# A nanobody against a bacterial cyclase, mutation by mutation

The nanobody covered a surface of a bacterial cyclase made of helices, short loops and a neighboring strand, where hydrophobic side chains lay among charged ones. All structures and outcomes here were computed, and statements about binding describe the quality of a predicted interface, untested by experiment.

Target sequence: MYRIIVTAEVEDAKKWEKGFRTHGDLFRDQTITALHFTVTKQNEACLYIECDDADTYFKLMDSDATAKAMKFDGVKRETVKIYQLDKVFDL

Starting nanobody: EVQLVESGGGLVQAGGSLGLSCSASGLAFSSFSFGWYRQAPGKQREFVARIDILGRTDYADTVKGRFTISRDNAKNTVYLQMNSLKPEDTAVYYCSSSLFGDDPYWGQGTLVTVSS

A model of the two together, with the target as the first chain:
Amino acid sequence: MYRIIVTAEVEDAKKWEKGFRTHGDLFRDQTITALHFTVTKQNEACLYIECDDADTYFKLMDSDATAKAMKFDGVKRETVKIYQLDKVFDL
Amino acid sequence: EVQLVESGGGLVQAGGSLGLSCSASGLAFSSFSFGWYRQAPGKQREFVARIDILGRTDYADTVKGRFTISRDNAKNTVYLQMNSLKPEDTAVYYCSSSLFGDDPYWGQGTLVTVSS
Repeated sequence: MYRIIVTAEVEDAKKWEKGFRTHGDLFRDQTITALHFTVTKQNEACLYIECDDADTYFKLMDSDATAKAMKFDGVKRETVKIYQLDKVFDL
Repeated sequence: EVQLVESGGGLVQAGGSLGLSCSASGLAFSSFSFGWYRQAPGKQREFVARIDILGRTDYADTVKGRFTISRDNAKNTVYLQMNSLKPEDTAVYYCSSSLFGDDPYWGQGTLVTVSS
């Protein structure tokens, strides 16, 4: 299991969320098993993702299907940041 | 403002080697895939090599075993090491940044000339 944070600027928070919620099949293909997110009134999106197969996830992130989805949702794709969470602080 | 700047092109003898560099700015470098393409005079631009966020590489059949793409995330730089160069490798080489399935940002290109 892999844990990933994705952040991006979007053109419009409401438009982004409407489109984002339509991509369930793409997210399942990307091996996403949990997806928690927020989008702010300042048009900032932040996603927490769990996936089974990081290789498939990142391969499909470079796919035409992902490009079309991000364009449809109004993601400013050059602003994307991806963080692979690999450290643990035990409490 | 995304910028990609290639360097390292020049004249080299057949059988020789040349290293190209591409400096990227205006994006979080480690979050993107990068590629090299080339265009010879009178020909279509063709794919050469690509490196993804995980460091996985892909090559055109015409360059496999001779060219190596790499990245240095600390320096925001992509490299193309070209060995065993042939006159057919003569082209303008372009660096590209993949934005999750297409390549809207390109460098100005660097000319590589391979003499026989």

Numbering runs sequentially along each chain, without antibody conventions. Each design was built on and compared with the best one so far, called the template.

In the starting nanobody, CDR1 reached the target's strand through S31 and hydrogen-bonded to target D62 through S33. CDR2 lay against target D55 and F58. CDR3 set F100 among hydrophobic residues and paired D102 with target K71 and R77.

## CDR2 against the helix

The L54I design was predicted to bind much more weakly. In CDR2, L54 had rested against target D55 and F58, but with isoleucine the nanobody could not be placed reliably. Isoleucine branches closer to the backbone, a shape that may have fitted this helix poorly.

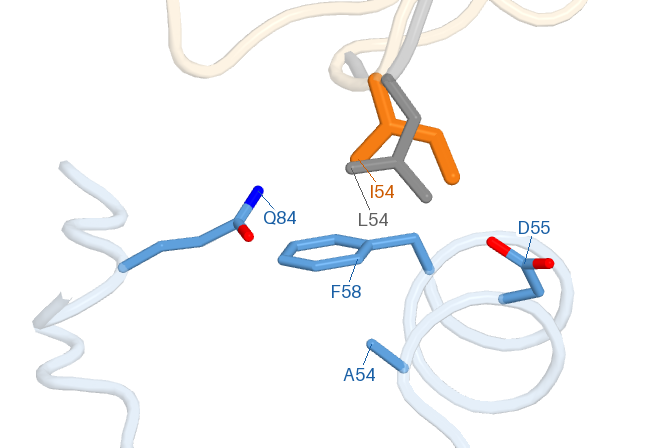
L54I beside target A54, D55, F58 and Q84, with the old side chain gray, the new one orange and target residues blue. These views use one predicted model apiece and draw its polar contacts as dashes; only those that persist from model to model count as bonds in the text.

With L54V, predicted binding was weaker. The shorter valine still touched target F58 but no longer reached D55, suggesting that leucine's length mattered. Across the interface, binder D102 lost both salt bridges and sat near the like-charged target D64.

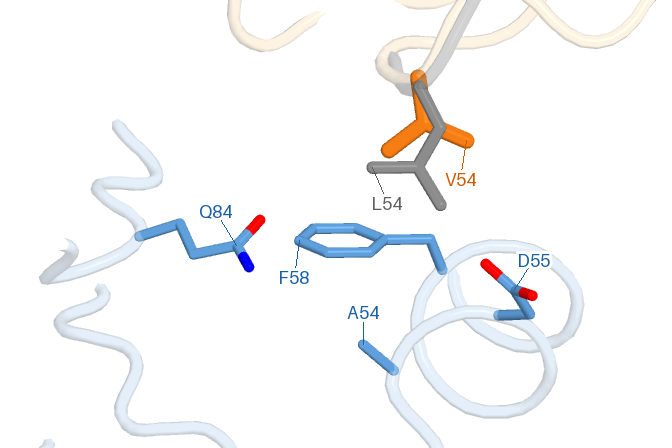
L54V with target A54, D55, F58 and Q84.

## CDR3 and the hydrophobic patch

F100L gave a design expected to bind far more weakly. The phenylalanine had nestled among target M61, M70, V80 and I82, with a backbone hydrogen bond to target A67. Leucine lost that bond and lay against target A67, M70 and R77, apparently unable to fill the ring's place. Binder D102 also lost its salt bridges.

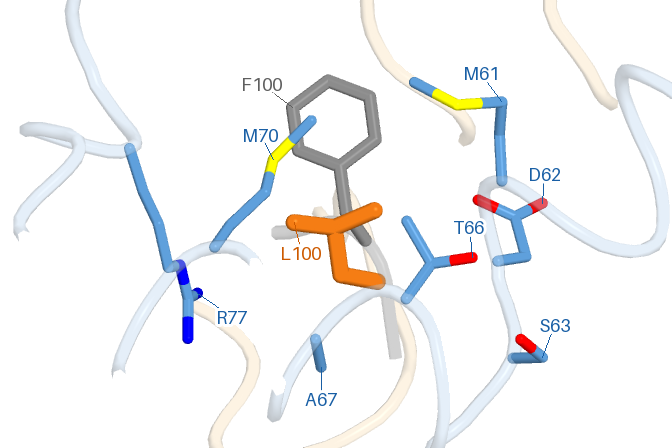
F100L among target M61, A67, M70 and R77.

The Y105F design was predicted to bind more tightly and became the template. At the end of CDR3, tyrosine had only brushed target E78, and phenylalanine, lacking the hydroxyl, made no stable target contact in this model. The contacts did not explain the gain, since binder F100 also lost its hydrogen bond to target A67, and binder D102 its salt bridge to target R77.

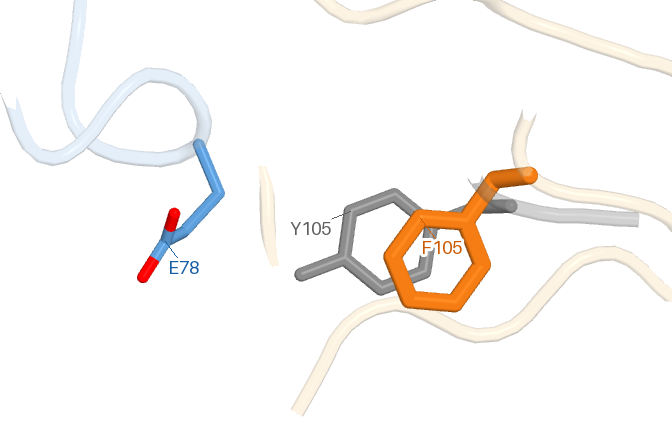
Y105F near target E78.

On this template, L99V made predicted binding much weaker. Leucine had leaned on target E78, whereas valine met target R77 and V80, and binder D102 lost its salt bridge to target K71. Branching next to the backbone may have shifted CDR3 into a poorer arrangement.

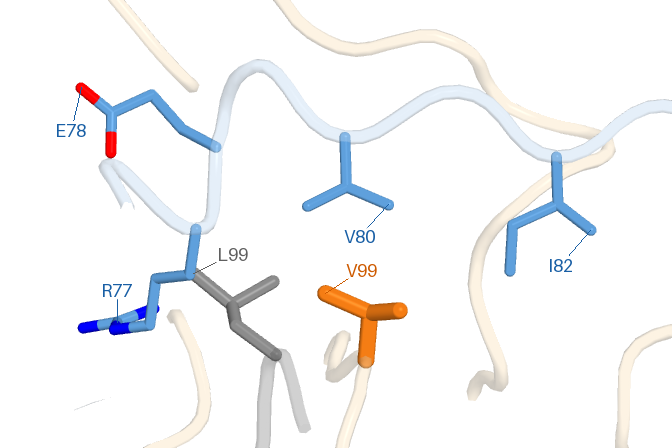
L99V with target R77, E78, V80 and I82.

A design combining I53N, R56T and F100Y was predicted to bind far more weakly. In the template, I53 touched target F58, R56 merely grazed target K59, and F100 occupied the hydrophobic patch. The mutant yielded no trustworthy complex. Adding polar groups at two nonpolar contacts was a plausible cause, though no single mutation could be blamed.

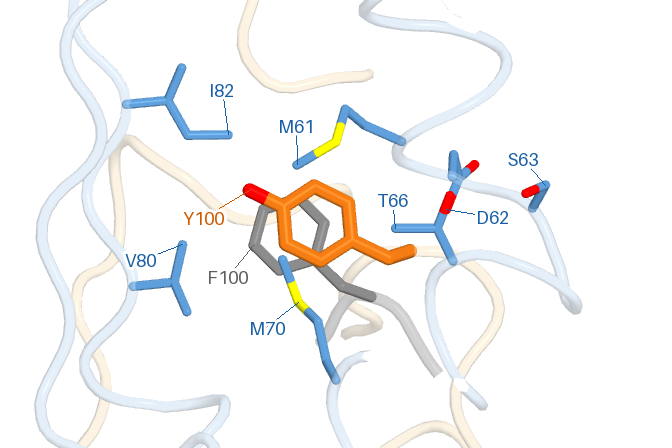
F100Y among target M61, M70, V80 and I82.

F100M weakened predicted binding. Methionine gave up the ring's contacts with target M61, M70, V80 and I82 and lay against target R77 instead. Hydrophobicity alone seemed insufficient, perhaps because a flexible chain cannot reproduce a broad, rigid ring.

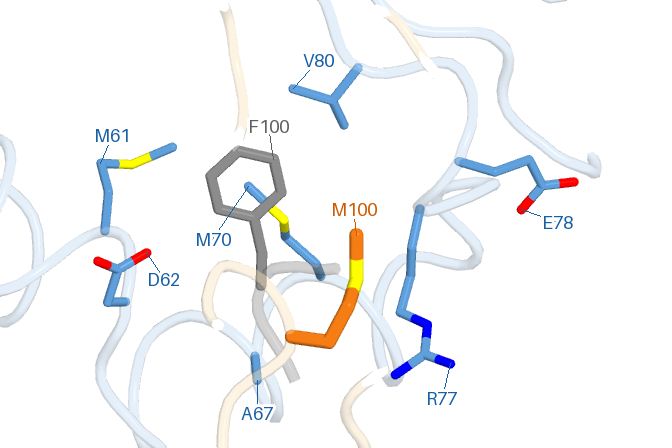
F100M with target M61, M70, R77 and V80.

Together, S33W, L99M and F100I produced a design expected to bind much more weakly. The original residues had engaged target D62, target E78 and the hydrophobic patch, respectively. No reliable binding geometry emerged, so the effect of a bulky tryptophan in CDR1 could not be separated from the changes in CDR3.

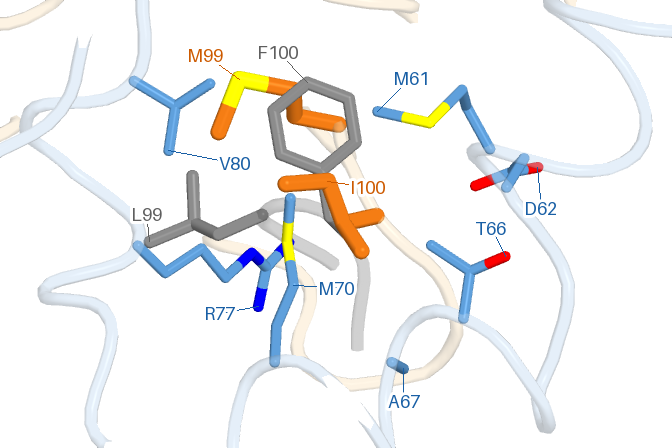
F100I and L99M near target M61, M70, R77 and V80.

## CDR1, CDR2 and the acidic helix face

The design carrying F34Y, I53V and P104G was predicted to bind more tightly, and all three mutations entered the template. The smaller V53 kept isoleucine's contact with target F58, and binder L27 gained one with target E78. Positions 34 in CDR1 and 104 in CDR3 had no lasting target contact before or after, so any effect from them was probably indirect. This design alone could not apportion the credit.

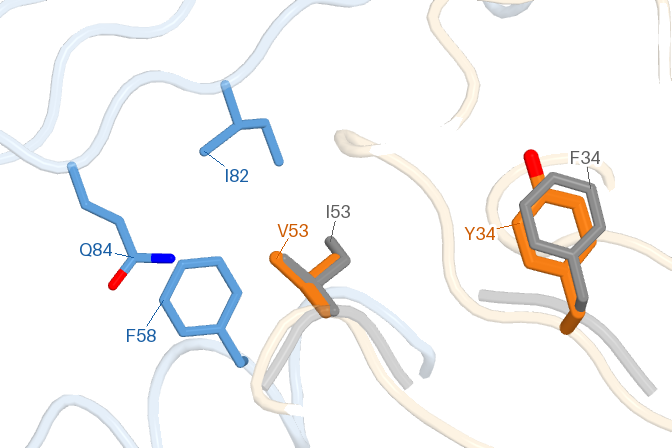
I53V and F34Y with target F58, I82 and Q84.

S33T tightened predicted binding and was carried forward. Serine and threonine both hydrogen-bonded to target D62, so the contacts offered no explanation. Threonine's extra methyl group may have helped hold the hydroxyl in position.

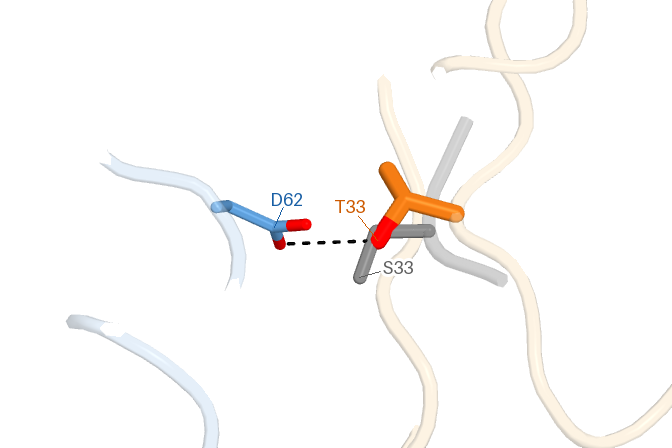
S33T beside target D62.

With R56D, the nanobody was predicted to bind far more weakly. In this template the CDR2 arginine lay along target D55, forming a salt bridge with it and a hydrogen bond to its backbone. Aspartate lost these interactions and put one negative charge beside another, probably turning attraction into repulsion.

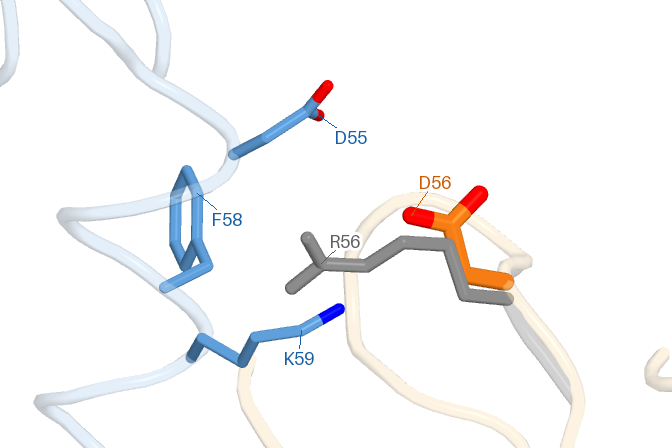
R56D facing target D55, F58 and K59.

## Across the CDR2 and CDR3 contacts

Combining R56K, F100V and G101K made predicted binding much weaker. Lysine 56 kept the positive charge but scarcely reached target D55. Valine 100 left the hydrophobic patch for target D64. G101 had skimmed the target around M61 to D64 and A67, while its replacement found no consistent partner. Any of these changes could have contributed.

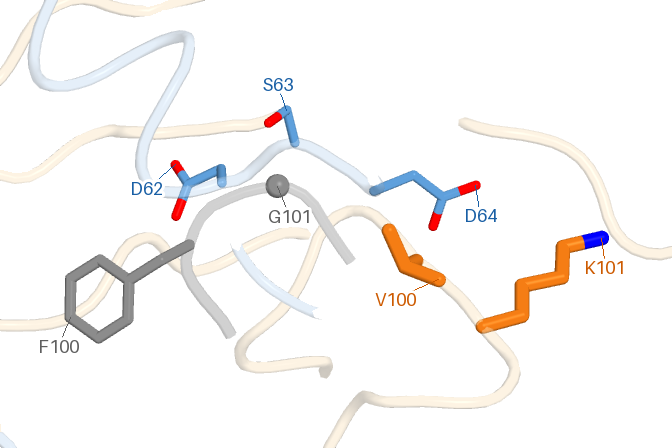
F100V and G101K near target D62, S63 and D64, with the old binder laid onto the new pose.

The V53F design was expected to bind much more weakly. Valine had sat against target F58, and with phenylalanine the nanobody had no dependable placement. Aromatic rings can pair well, but this site probably lacked room for another.

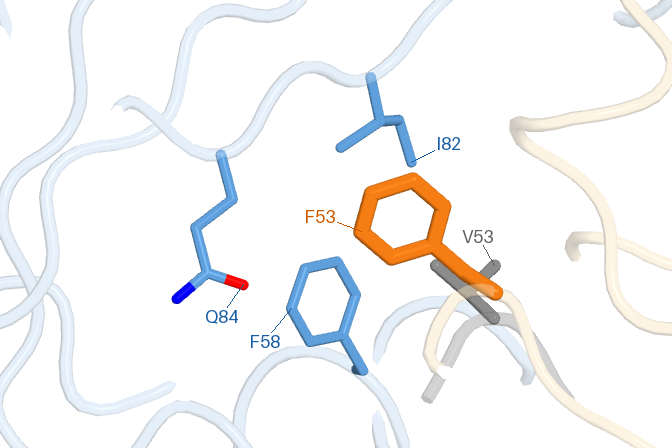
V53F with target F58, I82 and Q84.

T33S, V53I and R56N together gave weaker predicted binding. The first two restored starting residues and kept their contacts with target D62 and F58. Neutral asparagine hydrogen-bonded to target D55 but could not form arginine's salt bridge, and binder L99 lost its packing against target R77 and E78. The cost could have been shared among the mutations.

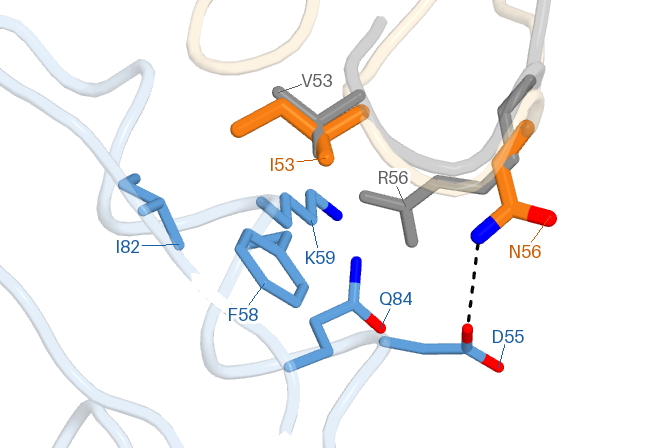
R56N and V53I near target D55, F58, K59 and I82.

For L54A, the prediction was much weaker binding. Alanine retained a contact with target F58 but lost D55, as valine had. Its lone methyl group presumably covered too little of the helix.

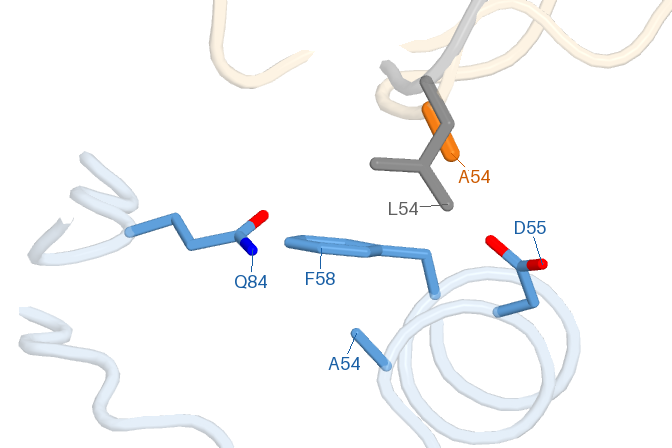
L54A beside target A54, D55, F58 and Q84.

With V53I alone, the nanobody was predicted to bind more weakly. Both side chains touched target F58, and binder F100 gained a contact with target R77, so the contacts gave no clear cause. This reversal did isolate a preference for valine, consistent with limited space at position 53.

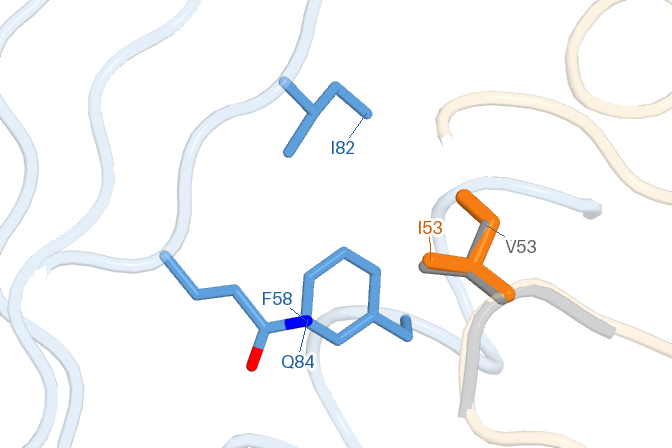
V53I with target F58, I82 and Q84.

D102T, in CDR3, greatly weakened predicted binding. Aspartate had formed salt bridges with target K71 and R77, whereas threonine offered only a hydrogen bond to R77. A neutral hydroxyl was apparently a poor substitute for a negative charge beside these basic residues.

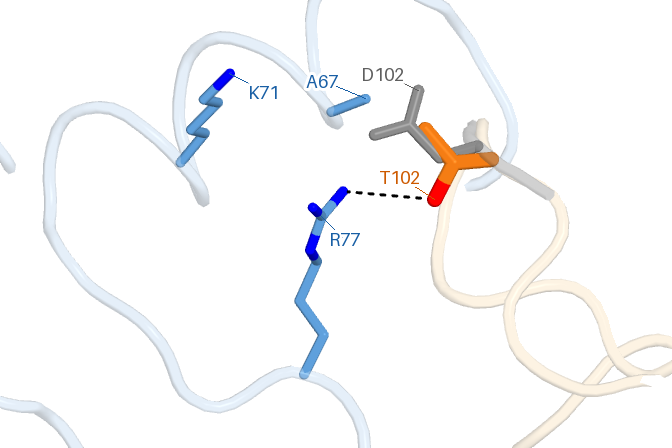
D102T near target A67, K71 and R77.

The L54F design was predicted to bind far more weakly. Leucine had spanned target D55 and F58, but phenylalanine gave no credible complex to inspect. Taken with isoleucine, valine and alanine, this suggested that both the size and the shape of leucine suited the site.

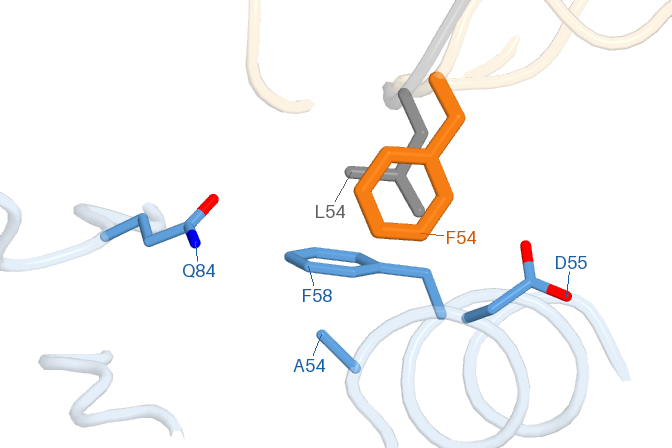
L54F beside target A54, D55, F58 and Q84.

F100M, repeated on the current template, was predicted to make the nanobody bind much more weakly. Methionine kept the backbone hydrogen bond to target A67 and the contact with target M70, but exchanged target M61, V80 and I82 for R77. On both templates, then, it seemed unable to cover the patch as phenylalanine did.

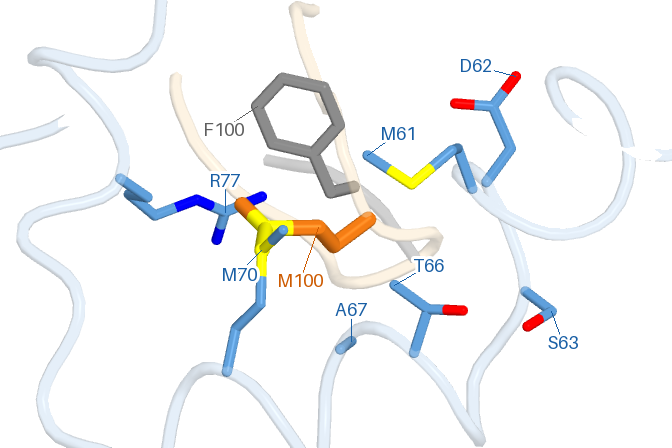
F100M among target M61, A67, M70 and R77.

## The whole interface

The best design overall carried S33T, F34Y, I53V, P104G and Y105F. It was predicted to bind much more tightly than the starting nanobody, and its interface was modelled with confidence.

Final nanobody: EVQLVESGGGLVQAGGSLGLSCSASGLAFSSFTYGWYRQAPGKQREFVARIDVLGRTDYADTVKGRFTISRDNAKNTVYLQMNSLKPEDTAVYYCSSSLFGDDGFWGQGTLVTVSS

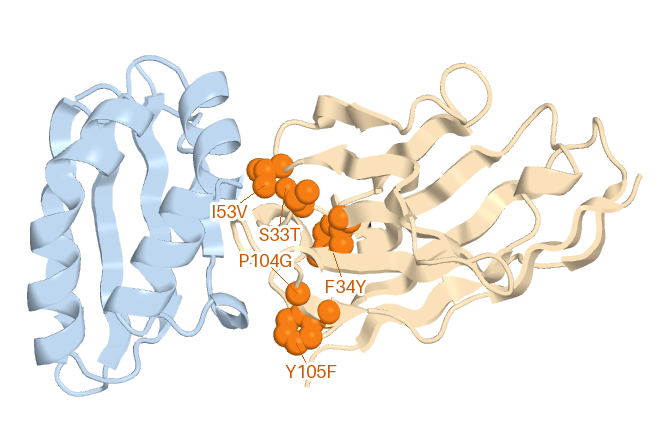
The final complex, with the target pale blue, the binder pale orange and side chains that differ from the start shown as orange spheres.

The predictions favored keeping the main hydrophobic contacts intact. Binder F100 covered target M61, M70, V80 and I82, while binder L99 lay against target R77 and E78. In CDR2, a compact valine at 53 and a leucine at 54 best suited target F58, with the leucine also reaching target D55.

Around these, the predictions favored complementary polar groups: arginine at 56 for target D55, aspartate at 102 for target K71 and R77, and threonine at 33 for target D62. At the margin, phenylalanine was preferred to tyrosine at 105, where it touched target E78 in the final model. Binder Y34 and G104 were never tested separately.

The changes to avoid, by these predictions, were replacing the binder's ring at 100 with an aliphatic chain, reshaping the leucines at 54 and 99, enlarging position 53, reversing the charge at 56 and removing the charge at 102.